Researcher: An aspartate in a glycine-rich loop marks this site on a DUF1093 domain-containing protein from Enterococcaceae. The binder is an antibody Fv, numbered sequentially along each chain.

Target: MKKLVGAIALLLLLFGGYKGYEYYDQTYKSQVAYAKVPEAVPPLTDTLDGSGEKVRGLKSYDYDLNFVTKDGKTIQLGYTISSENPTPFEPNSYVKAEVSQKRVTSGPTAIDENQVPEDVLTKLK

Starting design: VH: EVQLVESGGGLVKPGGSLRLSCAASGFSDDDSGMHWVRQTPEKRLEWVATISYDGSKKYFPDSVKGRFTISRDNAKNSLYLQMNSLRAEDTAVYYCARGLGRLGRDRYVRMEVWGQGTTVTVSS VL: DIVMTQTPLSLSVTPGQPASISCKSSFRLDVGYGIYLLNWYLQKPGQSPQLLIYYASNRASGVPDRFSGSGSGTDFTLKISRVEAEDVGVYYCMQHNESPLTFGGGTKVEIK

Predicted structure:
């Protein structure tokens, strides 16, 4: 009886560990991707935290960007520029970032059009 | 001094409903969003819901979305949590919480004031 | 969701000695401009949580200066320079950088 309870407890701990790794892999495994900044600049709004309340003193541009990975996958992700006086991305410019399935994990950083791989550039039109 | 007092907790069977209330007194003049946070029997804290100062925006984690609703009545300084389709995992002490706004301050502190909590037990 | 990991799970401290609690997030908590959306709470036995530190390093009103918060990015620390009997309880970190708001699992501080 005690050996069975111990085995069940161990299996539950292993299952919890597996679900933690699965969440980490899906959230943080990142790859290089590129996007074209839309022509329309999003409105300047108050910066909100995860509770939806204002972070006083900060303003934001909230972008929805269509990223294309080097293997041609498209991932739509949000990215927010926040500061006391934020500067929006240049309209119609190109940016390079690292992305996961859920987030921009690094960047975005402006790049010249000629730095975008040709097969990716075709998809960003 | 701002004080928050929760009520409406109790024992309920799975699938049942409860309505929690939070009465606030001693408010500052500043507007604040209000929150529900629960503490499980294992002492983990879980965010449950947020409502903006004017009630126009409401936020929920996926674990309760579609089952819980949040509302406020600013004339009565009251916050409500309607809990439907309750499950055993909803068993917890439920706290209401809010920030204190301060005129002339450049930062808005989240969940600075907490109530004493009201206990919800979901059991057959 | 942003996972908040606290270490240690419990801490037994001789009165007057320092204590240090770690909180690590699975994603950065900076909203920009050096602002980190991380709070520390203390729940004393039989009480509701009370705010100690907001924006990673700012002490809440009435909190003794023996409490200090530090850190940036994903790594945050709460320090108590000299633990007193009234500091006993469970300490939680919370991020509010993105929804859902998430708490660490808690660190129980006891007096030996």
């Amino acid at each position: 009886m005690k050996k069975l309870v111990g085995a069940i407890a161990l299996l539950l701990l292993l299952f919890g560990g597996y679900k933690g790794y699965e969440y980490y892999d899906q959230t943080y495994k990142s790859q290089v991707a590129y996007a074209k900044v839309p022509e329309a600049v999003p409105p300047l709004t108050d910066t909100l935290d995860g509770s939806g309340e204002k972070v006083r003193g900060l303003k934001s541009y909230d972008y929805d960007l269509n990223f294309v990975t080097k293997d041609g996958k498209t991932i739509q992700l949000g990215y927010t520029i926040s500061s006391e006086n934020p500067t929006p991305f240049e309209p119609n410019s190109y940016v390079k970032a690292e992305v996961s399935q859920k987030r921009v994990t690094s960047g975005p950083t402006a790049i010249d059009e000629n730095q975008v791989p040709e097969d990716v550039l075709t998809k960003l039109k | 001094e701002v004080q928050l007092v929760e009520s409406g907790g109790g024992l309920v069977k799975p699938g049942g409903s409860l309505r929690l209330s939070c009465a606030a007194s001693g408010f500052s003049d500043d507007d604040s969003g209000m929150h529900w946070v629960r503490q499980t029997p294992e002492k983990r804290l879980e965010w449950v819901a947020t409502i903006s100062y004017d009630g126009s925006k409401k936020y929920f984690p996926d674990s309760v979305k579609g089952r819980f609703t949040i509302s406020r009545d600013n004339a009565k300084n009251s916050l409500y949590l309607q809990m439907n389709s309750l499950r055993a995992e909803d068993t917890a002490v439920y706290y209401c919480a809010r920030g204190l706004g301060r005129l002339g301050r450049d930062r808005y502190v989240r969940m600075e004031v907490w109530g004493q909590g009201t206990t919800v037990t979901v059991s057959s | 969701d942003i996972v908040m990991t606290q270490t240690p799970l419990s801490l037994s401290v001789t009165p007057g000695q320092p204590a240090s609690i770690s909180c690590k997030s699975s994603f950065r908590l900076d909203v920009g401009y050096g602002i980190y959306l991380l709070n520390w709470y203390l729940q004393k036995p039989g009480q509701s949580p009370q705010l100690l530190i907001y924006y990673a390093s700012n002490r809440a009103s009435g909190v003794p200066d023996r409490f200090s918060g530090s850190g940036s990015g994903t790594d945050f620390t709460l320090k108590i320079s000299r633990v007193e009997a009234e500091d006993v309880g469970v300490y939680y970190c919370m991020q509010h950088n993105e929804s859902p708001l998430t708490f660490g699992g808690g660190t129980k501080v006891e007096i030996k």

How do they meet?

Modeller: The structures and binding effects here all come from computation, with nothing measured. Both antibody chains contact the target loop containing Asp49, Gly50 and Ser51, and the light chain also reaches target Leu58 and Arg103. Each mutant is compared with the working design, the best so far.

Researcher: What does heavy-chain p.Arg110Thr do in CDR-H3?

Modeller: It is predicted to bind better and becomes the working design. Arginine forms a salt bridge with target Asp49 and hydrogen-bonds to the backbone of Glu53 and Lys54, whereas threonine only grazes the loop. Meanwhile heavy-chain His35 gains packing and a hydrogen bond with target Glu53, and light-chain Tyr33 reaches target Leu58. A shorter side chain may let its neighbours settle closer.

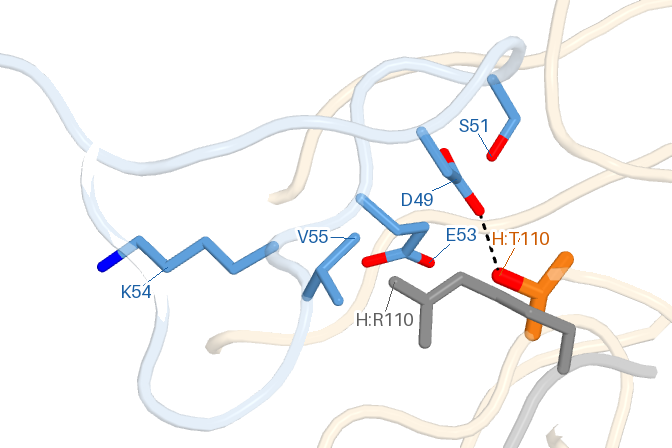
Heavy-chain p.Arg110Thr, old side chain gray and new orange, with target Asp49, Glu53 and Lys54 in blue. Throughout, dashed lines are the polar contacts of just the one model drawn; only those that persist from model to model count as bonds in the text.

Researcher: And light-chain p.Tyr55Val, in CDR-L2?

Modeller: That mutant ranks far lower. Tyrosine hydrogen-bonds to the backbone of target Arg56, and valine has neither its reach nor its hydroxyl. The mutant cannot be placed reliably on the target, so that explanation is an inference.

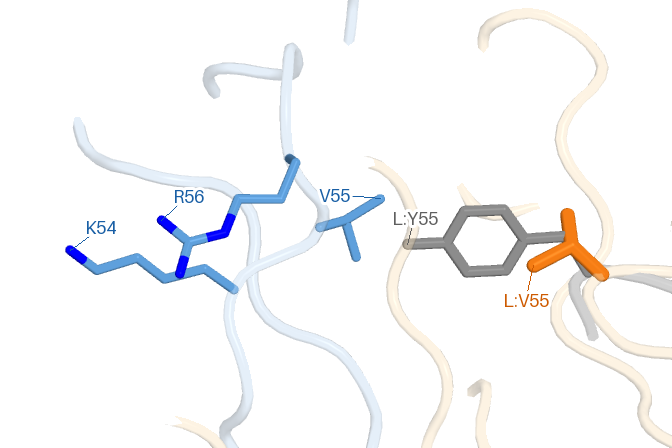
Light-chain p.Tyr55Val beside target Lys54, Val55 and Arg56.

Researcher: How does light-chain p.Tyr33Gly fare in CDR-L1?

Modeller: It scores above the working design and is kept. Tyrosine rests against target Leu58 and Glu84 and hydrogen-bonds to the latter, while glycine just brushes Leu58, Ser82 and Ser83. Losing contacts does not explain the gain, though the ring may crowd this edge of the site.

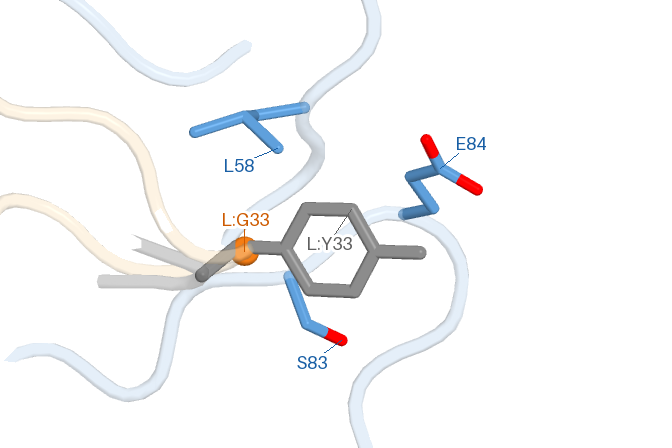
Light-chain p.Tyr33Gly with target Leu58, Ser83 and Glu84.

Researcher: What about heavy-chain p.Leu103Arg, in CDR-H3?

Modeller: It is predicted to bind worse, so leucine stays. Neither side chain has a lasting contact with the target, which leaves the result unexplained.

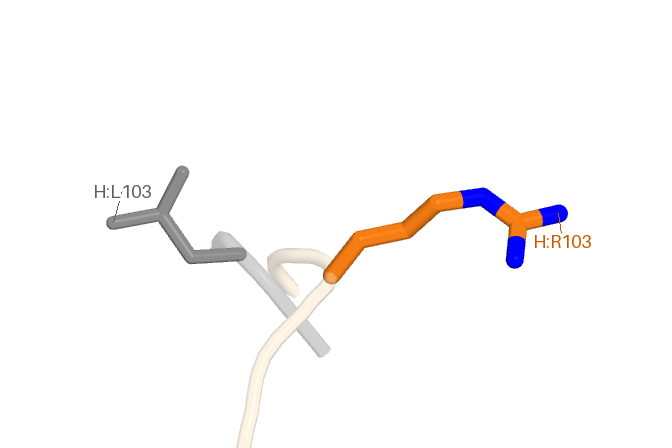
Heavy-chain p.Leu103Arg, with no target residue near enough to draw.

Researcher: What happens with light-chain p.His96Ser, in CDR-L3?

Modeller: This is predicted to be severely damaging, and no dependable pose emerges. Histidine lies against target Asp49 and hydrogen-bonds to it, while its backbone bonds to that of target Gly50. Serine can also donate a hydrogen bond, but is probably too short to reach the carboxylate.

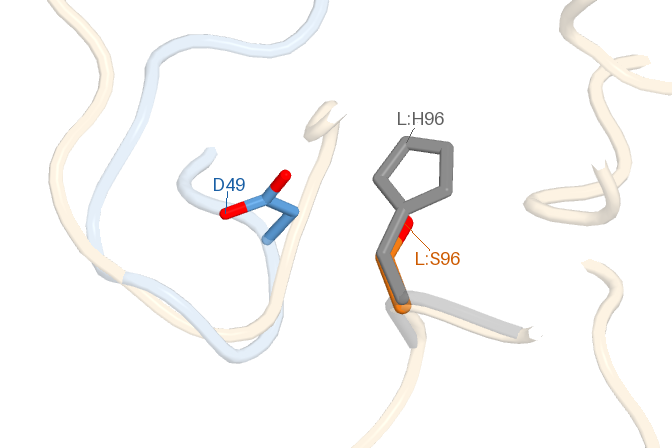
Light-chain p.His96Ser overlaid on the earlier design's pose, near target Asp49.

Researcher: And light-chain p.Phe27Gln + p.Gly33Ile + p.Ser99Ala, across CDR-L1 and CDR-L3?

Modeller: Together they score far below the working design. Beforehand, light-chain Phe27 leans on target Arg103, light-chain Gly33 skims the patch around target Leu58, and light-chain Ser99 lightly touches target Gly50. The mutant's placement is uncertain, and this comparison cannot apportion the loss.

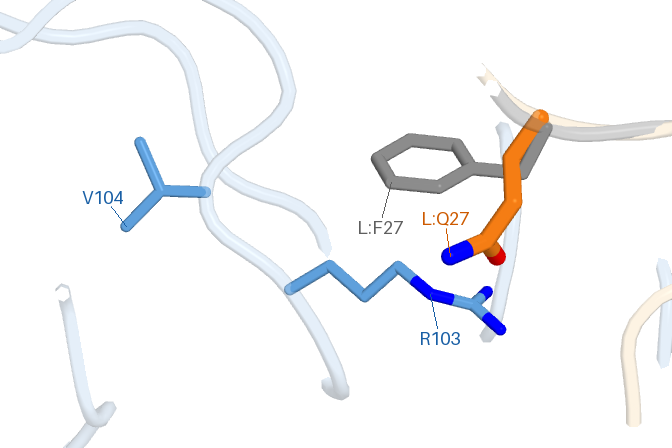
Light-chain p.Phe27Gln overlaid on the earlier design's pose, near target Arg103 and Val104.

Researcher: How does light-chain p.Glu98Gln compare, in CDR-L3?

Modeller: It is predicted to bind much worse. The salt bridge to target Arg103 becomes a hydrogen bond. Glutamine is nearly the same size as glutamate but neutral, which points to the negative charge as the useful feature.

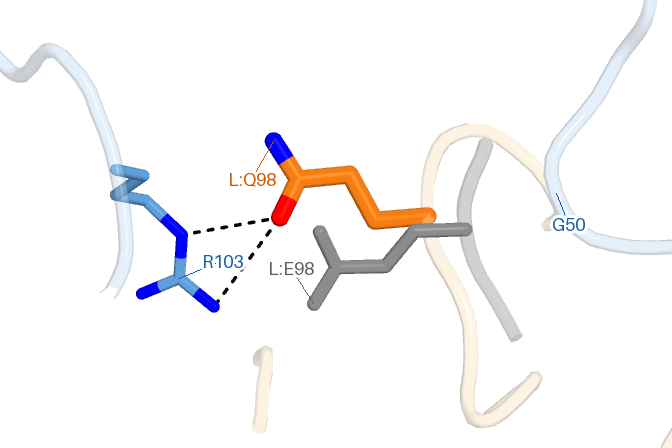
Light-chain p.Glu98Gln with target Gly50 and Arg103.

Researcher: What of light-chain p.Leu37Ala, in CDR-L1?

Modeller: Alanine ranks lower. Leucine fits against target Asp49 and Val55, whereas alanine keeps no consistent contact. Cutting the side chain back to a methyl group likely leaves a gap beside the loop.

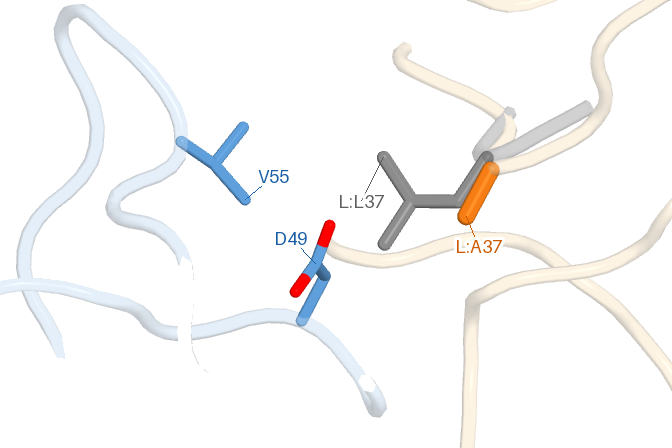
Light-chain p.Leu37Ala beside target Asp49 and Val55.

Researcher: And light-chain p.Asn97His, in CDR-L3?

Modeller: It is predicted to be tolerated, ranking about level, and is not adopted. Asparagine makes only glancing contact with target Asp49 and Gly50. Histidine shows a backbone-to-backbone hydrogen bond with that glycine, a bond needing no particular side chain, which may be why little changes.

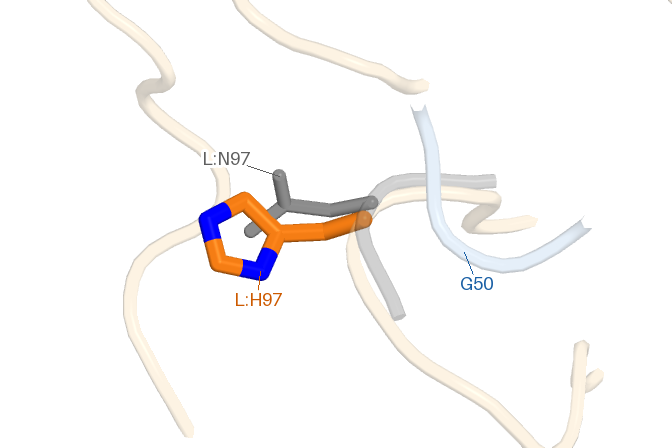
Light-chain p.Asn97His next to target Gly50.

Researcher: What comes of heavy-chain p.Tyr59Asn + light-chain p.Phe27Trp + light-chain p.Leu37Glu?

Modeller: The combination ranks far lower, without a trustworthy pose. Heavy-chain Tyr59, in CDR-H2, normally covers target Ser51 and Gly52, and asparagine lacks its ring. Tryptophan enlarges the ring facing target Arg103, and glutamate brings a negative charge to where leucine meets target Asp49 and Val55. Lost packing, crowding or repulsion could each contribute.

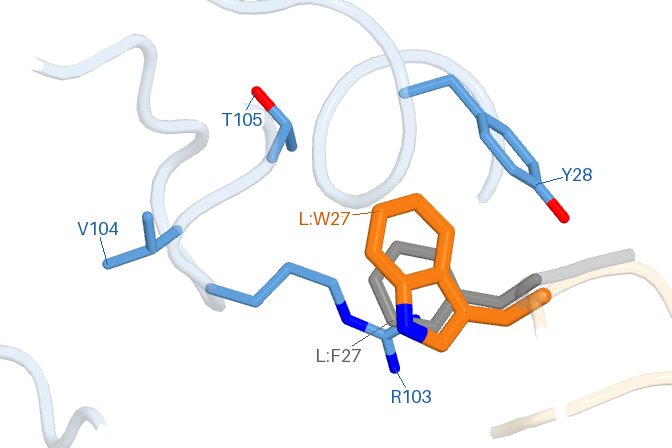
Light-chain p.Phe27Trp with target Tyr28, Arg103, Val104 and Thr105.

Researcher: How about light-chain p.Leu101Arg, in CDR-L3?

Modeller: The prediction is much worse binding. Leucine nestles against target Gly50 and Ser51, and with arginine the complex has no reliable arrangement. A long, charged side chain probably fits poorly so close to the loop's backbone.

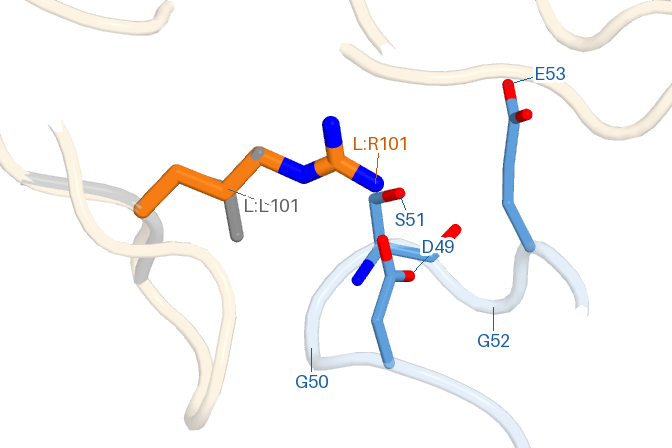
Light-chain p.Leu101Arg overlaid on the earlier design's pose, along target Asp49 to Glu53.

Researcher: What does light-chain p.Glu98Asp do?

Modeller: It scores about level with the working design, which keeps glutamate. Aspartate is shorter but preserves the salt bridge to target Arg103. Set beside the glutamine mutant, this suggests that charge matters more than length here.

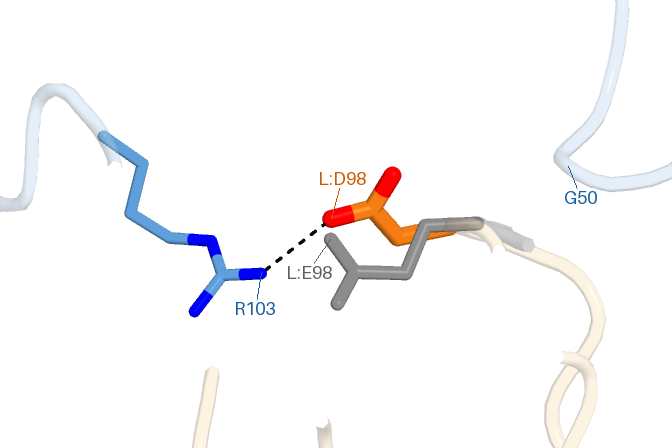
Light-chain p.Glu98Asp with target Gly50 and Arg103.

Researcher: And light-chain p.Tyr55Leu?

Modeller: Leucine is predicted to be highly damaging and gives no credible pose. In this working design, tyrosine both lies against target Arg56 and hydrogen-bonds to its backbone. As with valine, a purely aliphatic side chain seems a poor substitute for a ring tipped with a hydroxyl.

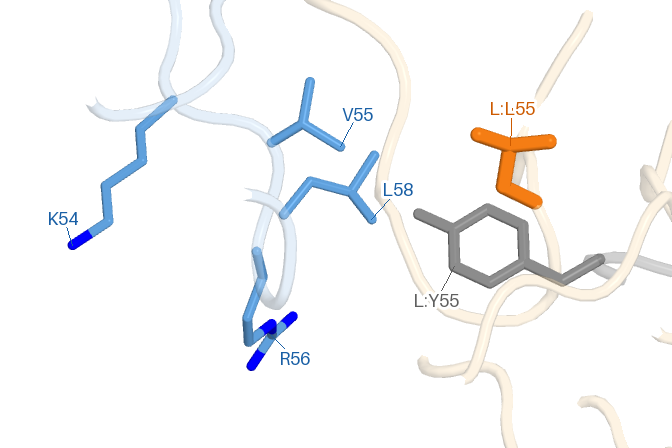
Light-chain p.Tyr55Leu near target Lys54, Val55, Arg56 and Leu58.

Researcher: How does light-chain p.Phe27Gln fare alone?

Modeller: It scores far below the working design. Glutamine hydrogen-bonds to target Arg103, but that apparently cannot replace the packing of a flat aromatic face against arginine. This mutation could account for the earlier triple mutant containing it, though that does not clear its companions.

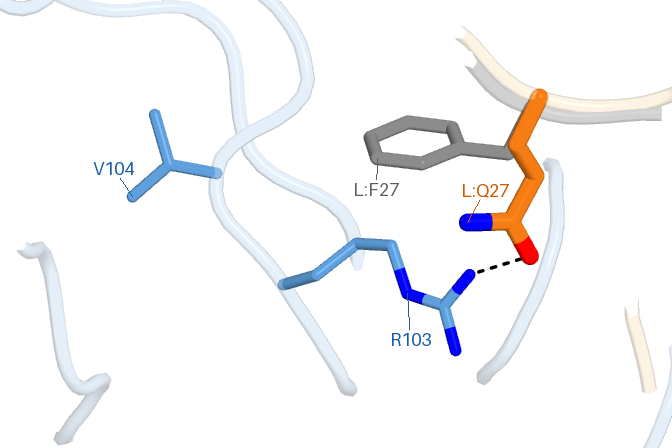
Light-chain p.Phe27Gln beside target Arg103 and Val104.

Researcher: What about heavy-chain p.His35Asn + heavy-chain p.Thr50Ser + light-chain p.Gly33Ala?

Modeller: This mutant ranks higher, and all three mutations enter the working design. In CDR-H1, asparagine gives up histidine's packing and hydrogen bond with target Glu53 and only brushes Ser51. In CDR-H2, serine sits against target Ser51 just as threonine does. The light-chain alanine, like glycine, makes faint contact, now with target Leu58 and Glu84.

Elsewhere, heavy-chain Asp106 gains packing and a salt bridge with target Arg56, and light-chain Val31 meets target Leu58. These contacts may underlie the gain, but no single mutation can take the credit.

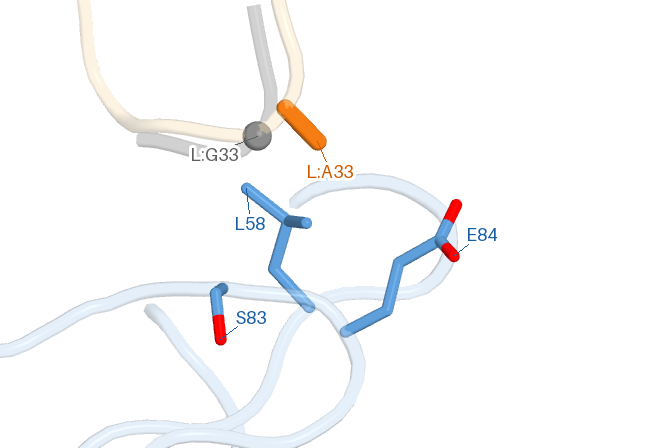
Light-chain p.Gly33Ala with target Leu58, Ser83 and Glu84.

Researcher: And heavy-chain p.Ser32Lys + heavy-chain p.Gly33His + light-chain p.Tyr55Asp?

Modeller: That set is predicted to bind worse. In CDR-H1, the serine and the glycine's backbone both hydrogen-bond to target Glu53. Lysine loses contact, while histidine rests on target Gly52 and Glu53 and bonds to the Gly52 backbone. The light-chain aspartate drops tyrosine's hold on target Arg56. Heavy-chain Asp106 also parts from that arginine, and light-chain Leu37 from target Val55. The losses seem to outweigh the new contacts, although the mutations cannot be judged separately.

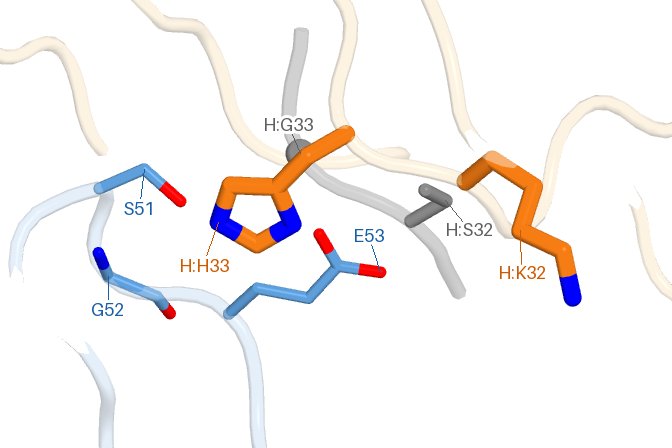
Heavy-chain p.Ser32Lys + p.Gly33His beside target Ser51, Gly52 and Glu53.

Researcher: What happens with light-chain p.Arg28Leu + p.Leu37Ile + p.Tyr55Gln?

Modeller: It scores below the working design. Replacing the CDR-L1 arginine removes a hydrogen bond to the backbone of target Thr105. Isoleucine still meets target Asp49 but not Val55, which light-chain Val31 now touches, and glutamine fails to hold target Arg56. Heavy-chain Asp106 loses that arginine too, and heavy-chain Thr110 loses a hydrogen bond it makes to target Asp49 in the working design. Any of the three mutations could be responsible.

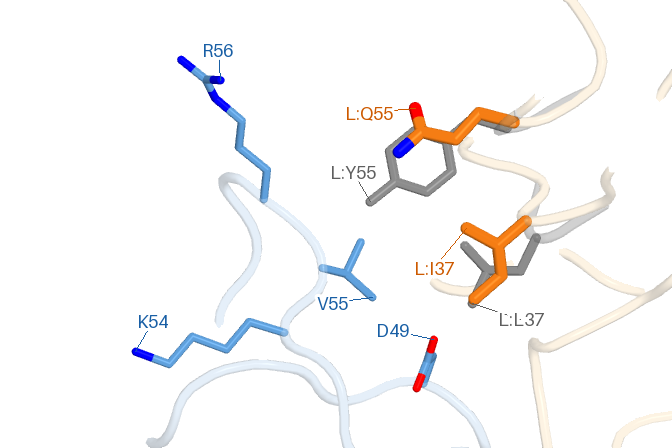
Light-chain p.Leu37Ile + p.Tyr55Gln with target Asp49, Lys54, Val55 and Arg56.

Researcher: Which design ranks highest overall?

Modeller: Relative to the start, it carries heavy-chain p.His35Asn + p.Thr50Ser + p.Arg110Thr and light-chain p.Tyr33Ala. It is predicted to bind far better than the starting design, with moderate confidence in the modelled interface.

Its sequence: VH: EVQLVESGGGLVKPGGSLRLSCAASGFSDDDSGMNWVRQTPEKRLEWVASISYDGSKKYFPDSVKGRFTISRDNAKNSLYLQMNSLRAEDTAVYYCARGLGRLGRDRYVTMEVWGQGTTVTVSS VL: DIVMTQTPLSLSVTPGQPASISCKSSFRLDVGAGIYLLNWYLQKPGQSPQLLIYYASNRASGVPDRFSGSGSGTDFTLKISRVEAEDVGVYYCMQHNESPLTFGGGTKVEIK

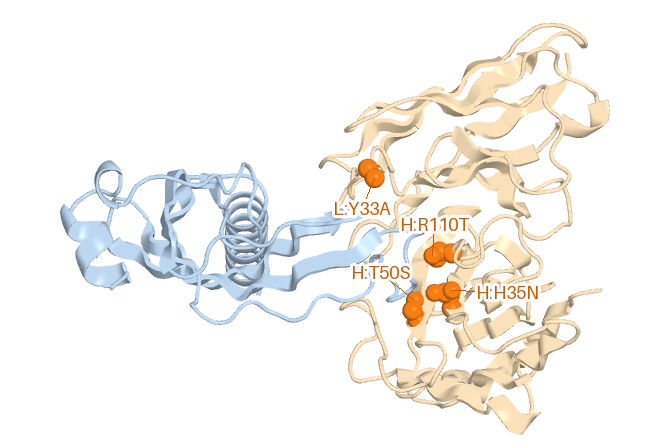
The whole final complex, target pale blue and binder pale orange, with side chains that differ from the start as orange spheres.

Researcher: So what does this target want from a binder?

Modeller: The predictions favor light-chain contacts in three places. Target Arg103 is best served by phenylalanine at 27 and either glutamate or aspartate at 98. The target's Asp49 loop suits histidine at 96, with leucines at 37 and 101 for packing. Target Arg56 suits tyrosine at 55. Heavy-chain Ser32, Gly33, Tyr59 and Asp106 add contacts along the loop, although no mutant isolates their worth.

Smaller residues are favored elsewhere: threonine over arginine at heavy-chain 110, and glycine at light-chain 33, or alanine as part of a combination. The predictions argue against neutralizing light-chain 98, putting arginine at light-chain 101 or heavy-chain 103, trimming light-chain 37 or 96, and giving up the aromatic rings that face the target's arginines.